Student: A cysteine on a strand lies amid the site we're studying on UPF0102 protein FTN_0424, from Francisella tularensis subsp. novicida.

The target sequence is: MQTIEIGNKAELQACKFLHTQELEILAHNFKALPYGEIDIIALDKDTLVFIEVKYRSKTKFAQAEEMLTYSKQQKLVNSASIYLQHNPQYQDYQCRFDLIAINESNINWIKNAFGVI

The starting minibinder, 65 residues long, is: SEEERQKLKFYLWFAFWMLMNRLKKDVREEGKKVGLSPEDVQKLVDAPNEAMKSFTELLDEIFGQ

In silico complex, binder last:
Amino acid sequence: MQTIEIGNKAELQACKFLHTQELEILAHNFKALPYGEIDIIALDKDTLVFIEVKYRSKTKFAQAEEMLTYSKQQKLVNSASIYLQHNPQYQDYQCRFDLIAINESNINWIKNAFGVI
Amino acid sequence: SEEERQKLKFYLWFAFWMLMNRLKKDVREEGKKVGLSPEDVQKLVDAPNEAMKSFTELLDEIFGQ
């Protein structure tokens, strides 16, 4: 099983899950070269949600800090900044960063997995 | 380094954007509670919108965008 195929399946599963939670998917695999990327960008009413998807095969979920390193958090913030500057229609929105951790049996949605500042 | 400068620019922009949007949300909600006219609410929202524009221009000037 290739890492790319697992990642694509996890992101698809995350998108389907988010639709059941009534979020609108705005983008997936958003790339802000060379500053970073965002797996999923979604809209939860008047809040933009920047989402990292992490697949874990069999272990219990770790703390969000273990699944999102400071370096990864920085890349997410960089990419979110670029997205917002290119999409001024969202200038009045709120935003947050979430983590969706997936294993074979469970989806764990961690809202506000980290904060800016 | 140039990488660290760019990281700081993105961080400052995003942090300021979040603060301005929280302020606009509060202005709209609290203005409604005290009966401000839609015109007066918009005047209050215009200030953070102009601040965001000015801050973006300042960051571009300082960080060489």
């Amino acid at each position: 099983m290739q890492t790319i195929e697992i990642g694509n399946k996890a992101e698809l599963q995350a998108c389907k899950f988010l639709h059941t939670q009534e979020l609108e998917i705005l983008a997936h695999n958003f790339k802000a070269l060379p500053y970073g990327e965002i797996d999923i960008i979604a809209l939860d009413k008047d809040t933009l949600v920047f989402i990292e998807v992490k697949y874990r095969s069999k272990t219990k979920f770790a703390q969000a800090e273990e699944m999102l390193t400071y370096s990864k958090q920085q890349k997410l913030v960089n990419s979110a900044s670029i997205y917002l500057q290119h999409n001024p229609q969202y200038q009045d929105y709120q935003c947050r960063f979430d983590l969706i951790a997936i294993n074979e049996s469970n989806i764990n949605w961690i809202k506000n997995a980290f904060g800016v500042i | 380094s140039e990488e660290e400068r760019q990281k700081l620019k993105f961080y400052l922009w995003f942090a300021f954007w979040m603060l301005m949007n929280r302020l606009k949300k509060d202005v709209r909600e609290e203005g409604k509670k005290v009966g401000l006219s839609p015109e007066d609410v918009q005047k209050l929202v215009d200030a953070p919108n102009e601040a965001m524009k000015s801050f973006t221009e300042l960051l571009d000037e300082i960080f060489g965008q």

How do they meet?

Tutor: The binder's first helix, where all our swaps sit, lies against that cysteine, Cys95, a neighbouring target helix and nearby loops. Every structure and outcome here is a computed prediction, with no experiment behind it. Each round is compared with the working design, the best so far.

Student: So if I introduce M18Q, does binding go down?

Tutor: No, it's predicted to go up. The binder's Met18 rests against the target's Cys95 and Val116, while glutamine keeps only Cys95. A polar side chain may suit this spot, though the contacts don't explain the gain. M18Q enters the working design.

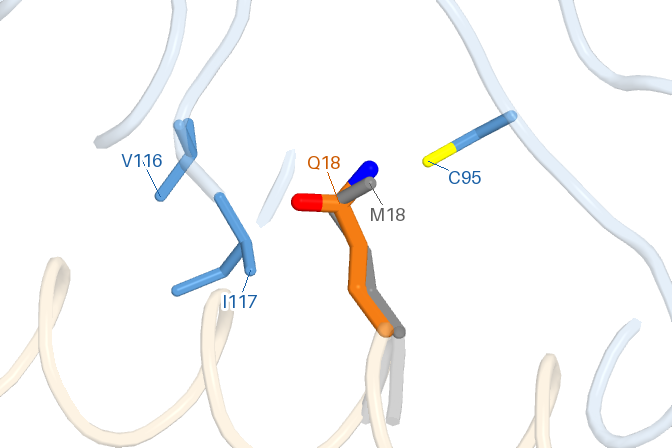
M18Q beside target Cys95, Val116 and Ile117, with the old side chain gray, the new one orange and target residues blue. Throughout, dashed lines are the polar contacts of just the one model drawn; the discussion ignores those that don't recur across predictions.

Student: Does F10W make this a better or a worse binder?

Tutor: A far worse one, by prediction. The binder's Phe10 lies against the target's Tyr35, Asn78, Ser81 and Ile82. Tryptophan keeps those contacts and adds Gln85, so touching more doesn't guarantee a better fit. Its larger ring may be awkward here.

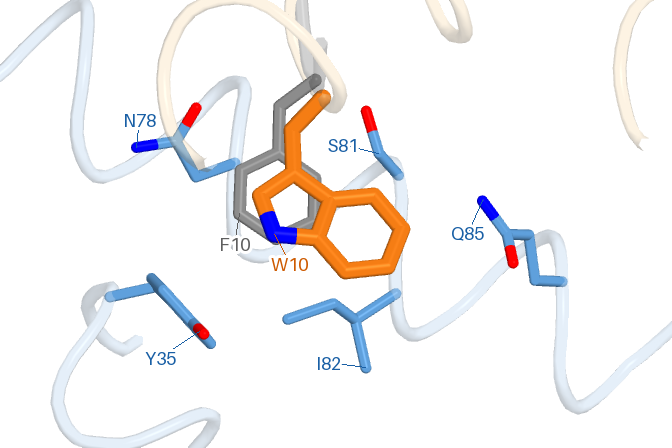
F10W with target Tyr35, Asn78, Ser81, Ile82 and Gln85.

Student: Assume F14V is introduced. Is binding predicted to drop?

Tutor: Yes, it's predicted to drop. The binder's Phe14 fills a hydrophobic patch formed by the target's Val77, Ala80, Leu84, Cys95, Phe97 and Val116. Valine picks up Ser81 but loses Ala80, Leu84 and Cys95. It probably leaves the patch underfilled, despite new hydrogen bonds elsewhere.

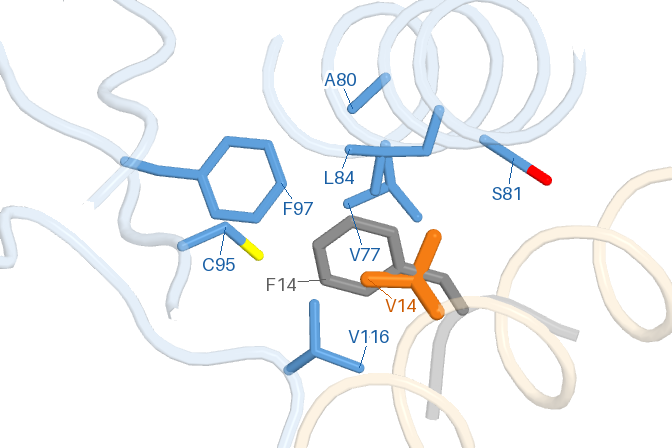
F14V with target Val77, Ala80, Leu84, Cys95, Phe97 and Val116.

Student: If I skip W13E, do I miss a better binder?

Tutor: No, predicted binding declines sharply. The binder's Trp13 covers Ser81, Leu84 and Gln85 on the target helix. Glutamate only hydrogen-bonds to Gln85, and its charged tip is presumably a poor replacement for a broad ring over leucine.

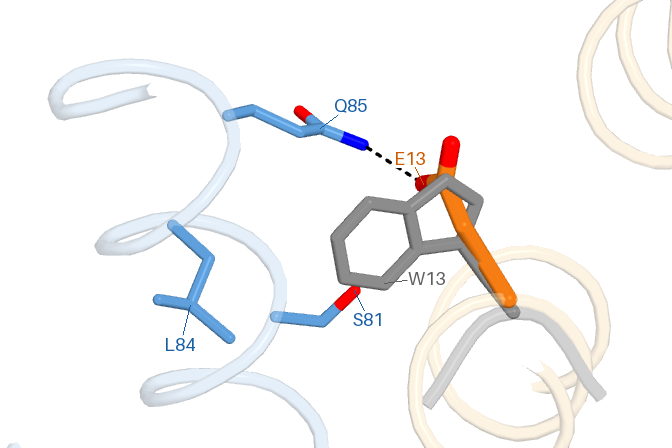
W13E with target Ser81, Leu84 and Gln85.

Student: Does the R22M variant hold the target more tightly?

Tutor: Seemingly not; its modelled grip stays similar. Arginine and methionine both merely graze the target's Gln94 and Ile117, so the charge appears to matter little. The binder keeps Arg22.

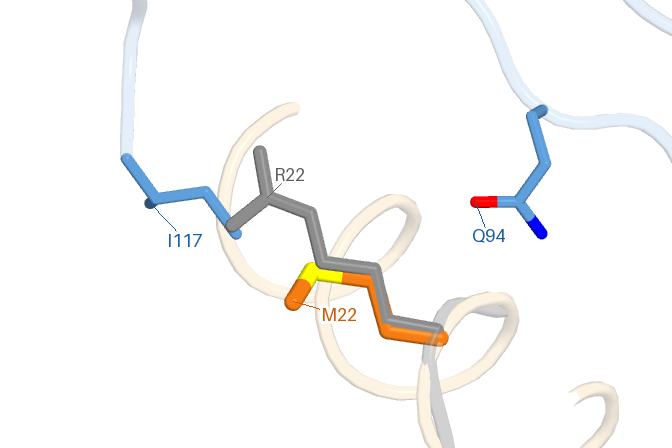
R22M with target Gln94 and Ile117.

Student: Would Y11L bind better or worse than the working design?

Tutor: Worse, the prediction says. The binder's Tyr11 leans on the target's Val116, whereas leucine only brushes Val116 and Val77. Being hydrophobic seems insufficient without the ring's reach.

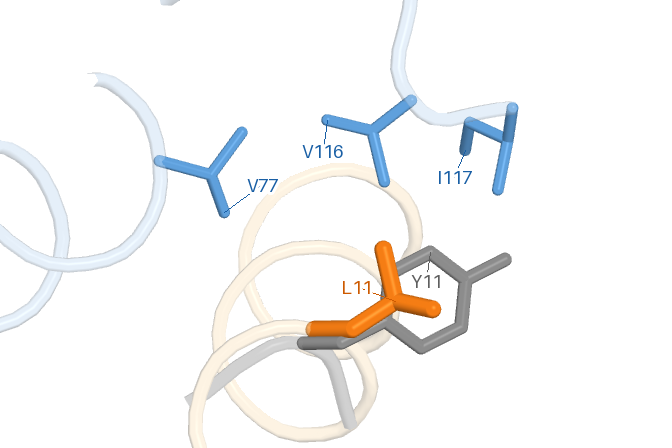
Y11L with target Val77, Val116 and Ile117.

Student: If I put in N21Q, does binding go down?

Tutor: Yes, computed binding drops. The binder's Asn21 hydrogen-bonds to the target backbone at Gln91 and Tyr93. Glutamine keeps the Gln91 bond and a backbone bond with Gln94, but loses Tyr93. Its extra carbon probably puts the amide out of register with this loop.

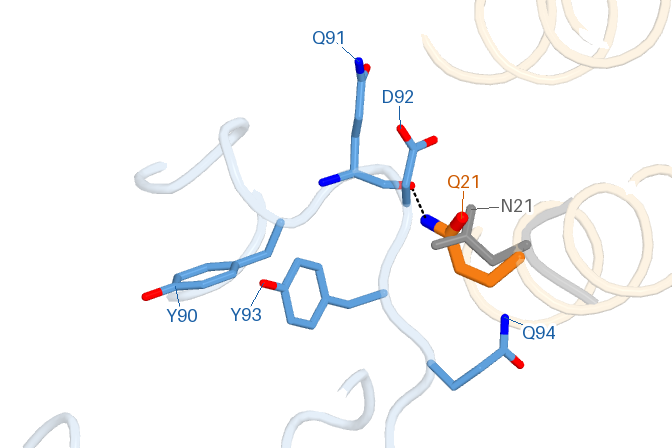
N21Q with target Tyr90, Gln91, Asp92, Tyr93 and Gln94.

Student: Does K24R give a better or a worse binder?

Tutor: A much worse one in the model. The binder's Lys24 forms a salt bridge with the target's Asp92 and a hydrogen bond to the backbone of Gln91. Arginine makes both too, so the contacts leave this loss unexplained.

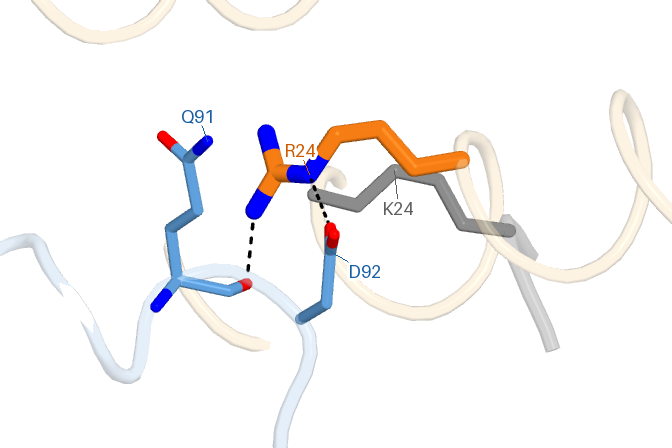
K24R with target Gln91 and Asp92.

Student: Suppose we make W13T. Is binding predicted to drop?

Tutor: Yes, it's predicted to drop steeply. The threonine variant can't be placed reliably on the target, so its contacts are unknown. Like glutamate, threonine probably cannot replace tryptophan's broad cover of the target's Ser81, Leu84 and Gln85.

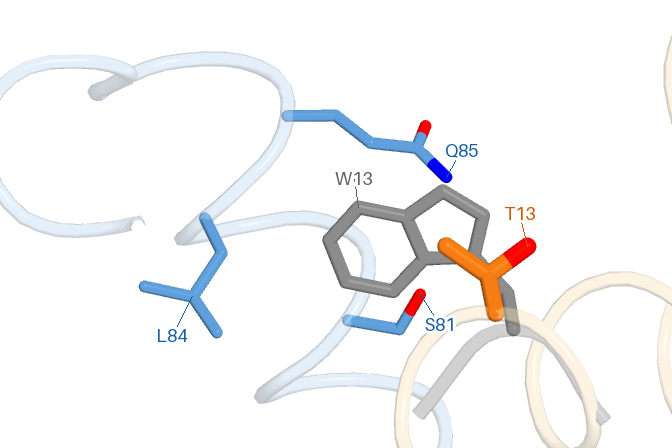
W13T with target Ser81, Leu84 and Gln85.

Student: If I skip E3L, do I miss a better binder?

Tutor: Yes, it's expected to bind better. The binder's Glu3 has no lasting contact with the target, while leucine settles against the target's Tyr35. A nonpolar side chain on that ring plausibly extends the interface. Elsewhere, binder Phe14 gains target Ser81, and binder Gln18 lets go of target Cys95. E3L joins M18Q in the working design.

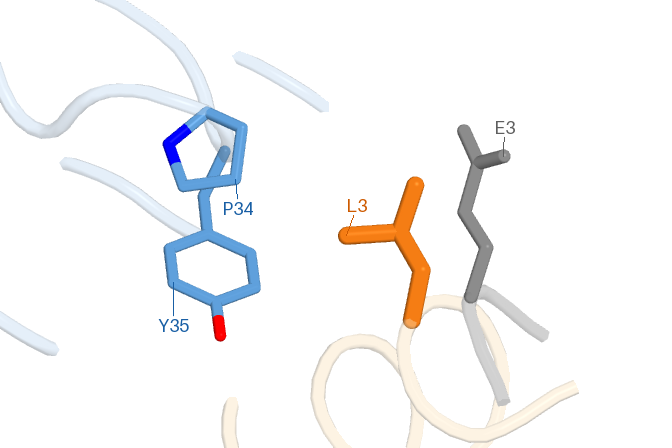
E3L with target Pro34 and Tyr35.

Student: Does the A15L variant hold on more tightly?

Tutor: Apparently not; its predicted grip is similar. Alanine and leucine both touch the target's Ile117. Binder Gln18 now reaches Ile117 too, but binder Phe10 and Trp13 lose their packing against target Ser81, so the changes may cancel. Ala15 stays.

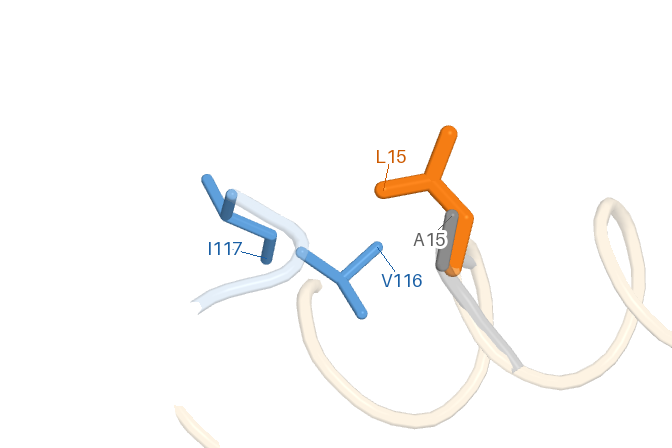
A15L with target Val116 and Ile117.

Student: Would L19V bind better or worse than the working design?

Tutor: Neither; it's predicted to be about the same. The binder's Leu19 sits against the target's Ile117, which the shorter valine scarcely reaches. That contact at the end of the target chain seems to contribute little. Leu19 stays.

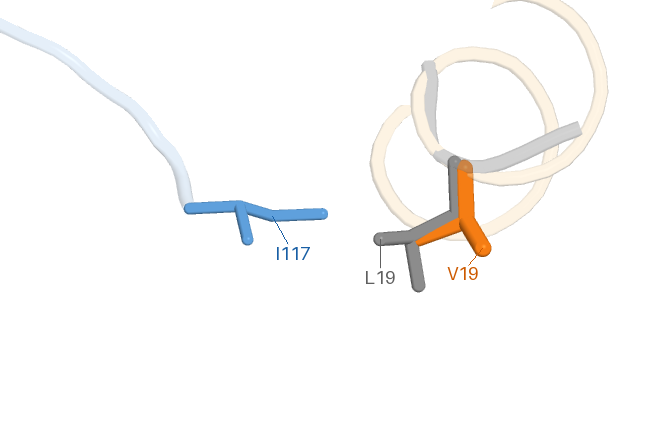
L19V with target Ile117.

Student: So with K7M, does binding go down?

Tutor: No, predicted binding holds steady. Lysine and methionine both lie against the target's Asn78, which suggests that contact relies on the long side chain more than the charge. The binder keeps Lys7.

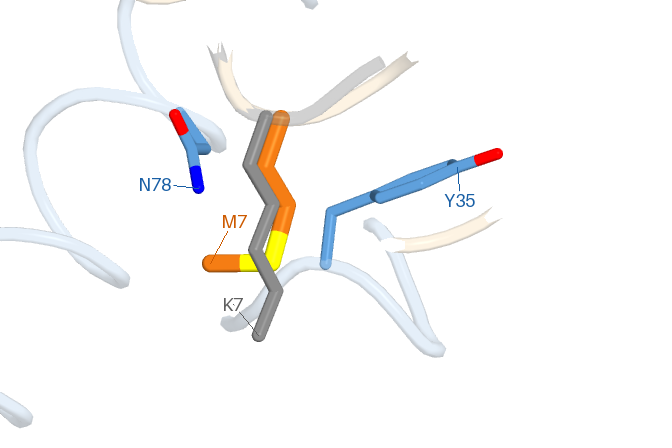
K7M with target Tyr35 and Asn78.

Student: Does F14Q turn this into a better or a worse binder?

Tutor: A far worse one, as computed. No trustworthy bound arrangement emerges, so I can't describe glutamine's contacts. Phenylalanine sits among the target's Val77, Leu84, Phe97 and their neighbours, where burying a polar amide is likely to be costly.

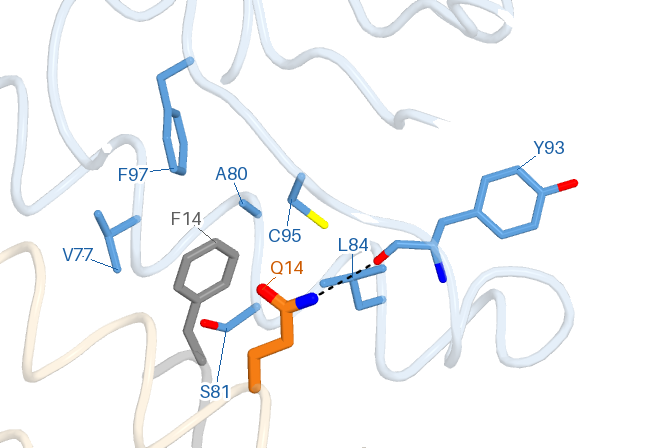
F14Q with target Val77, Ala80, Leu84, Cys95 and Phe97.

Student: Assume K25Y goes in. Is binding predicted to drop?

Tutor: Yes, it's predicted to fall. The binder's Lys25 lies along the target's Gln94, which tyrosine hardly touches. A flexible chain may follow that surface better than a rigid ring.

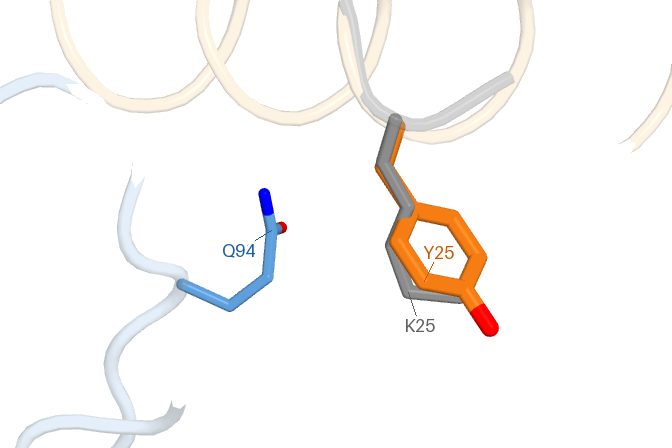
K25Y with target Gln94.

Student: Would leaving out E30Y mean missing a better binder?

Tutor: No, it's expected to bind about the same. Neither glutamate nor tyrosine makes a stable contact with the target from here, which probably explains the indifference. The binder keeps Glu30.

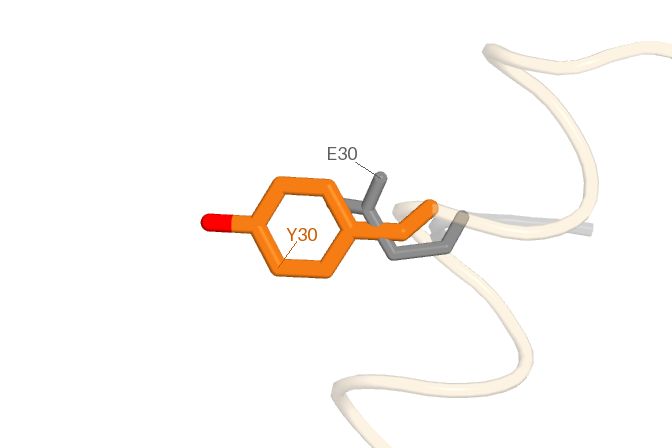
E30Y, with no target residue close enough to be drawn.

Student: Does the F10N variant hold the target more tightly?

Tutor: Seemingly yes; its predicted grip improves. Asparagine gives up phenylalanine's packing against the target's Tyr35, Ser81 and Ile82, but hydrogen-bonds to Asn78 and Gln85 and keeps the backbone bond with Ser81. Binder Lys7 also gains contact with target Tyr35 and a backbone hydrogen bond with Asn78, though binder Trp13 loses target Ser81. Taken with F10W, this suggests that this polar stretch of target helix prefers a small hydrogen-bonding partner to a bulky ring. F10N is carried forward.

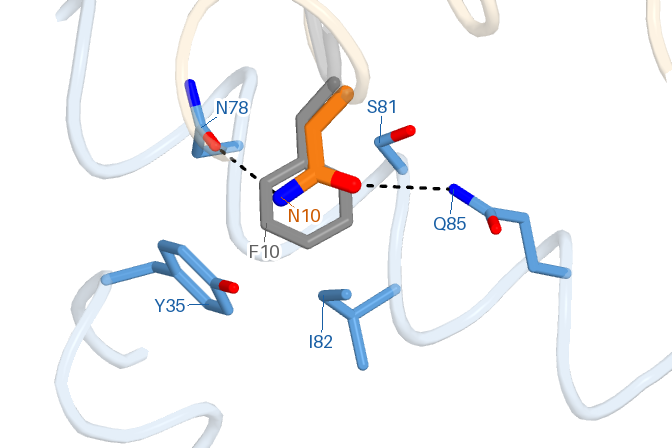
F10N with target Tyr35, Asn78, Ser81, Ile82 and Gln85.

Student: Which design comes out best overall?

Tutor: The one combining E3L, F10N and M18Q. It ranks far above the start in predicted binding, and its interface is modelled with confidence.

Its sequence is: SELERQKLKNYLWFAFWQLMNRLKKDVREEGKKVGLSPEDVQKLVDAPNEAMKSFTELLDEIFGQ

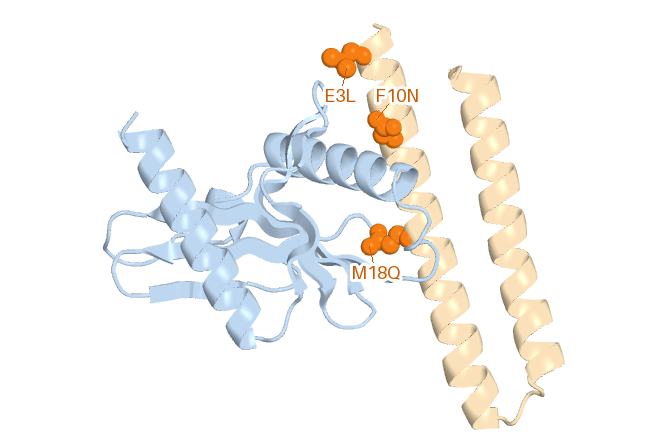
The whole final complex, with the target pale blue, the binder pale orange and the side chains from E3L, F10N and M18Q as orange spheres.

Student: What does this target want from a binder?

Tutor: The predictions favor an aromatic centre. Binder Phe14 fills the hydrophobic patch around target Cys95, binder Trp13 covers target Leu84 and Gln85, and binder Tyr11 reaches target Val116. The binder's Trp17 also touches that patch, though no round tests it.

Toward the binder's N-terminus, they favor a nonpolar Leu3 against target Tyr35 and a small, polar Asn10 bonding to target Asn78 and Gln85. Further along, they favor the binder's short Asn21 for the target's loop backbone, Lys24 for target Asp92, and a flexible Lys25 beside target Gln94. Glutamine is preferred to methionine at binder position 18 for unclear reasons, while positions 7, 15, 19, 22 and 30 tolerate the swaps tried.

On the binder, the predictions argue against smaller or polar side chains at 13 and 14, leucine at 11, a bigger ring at 10 and tyrosine at 25. They also disfavor lengthening Asn21 or replacing Lys24 with arginine, however conservative those swaps look.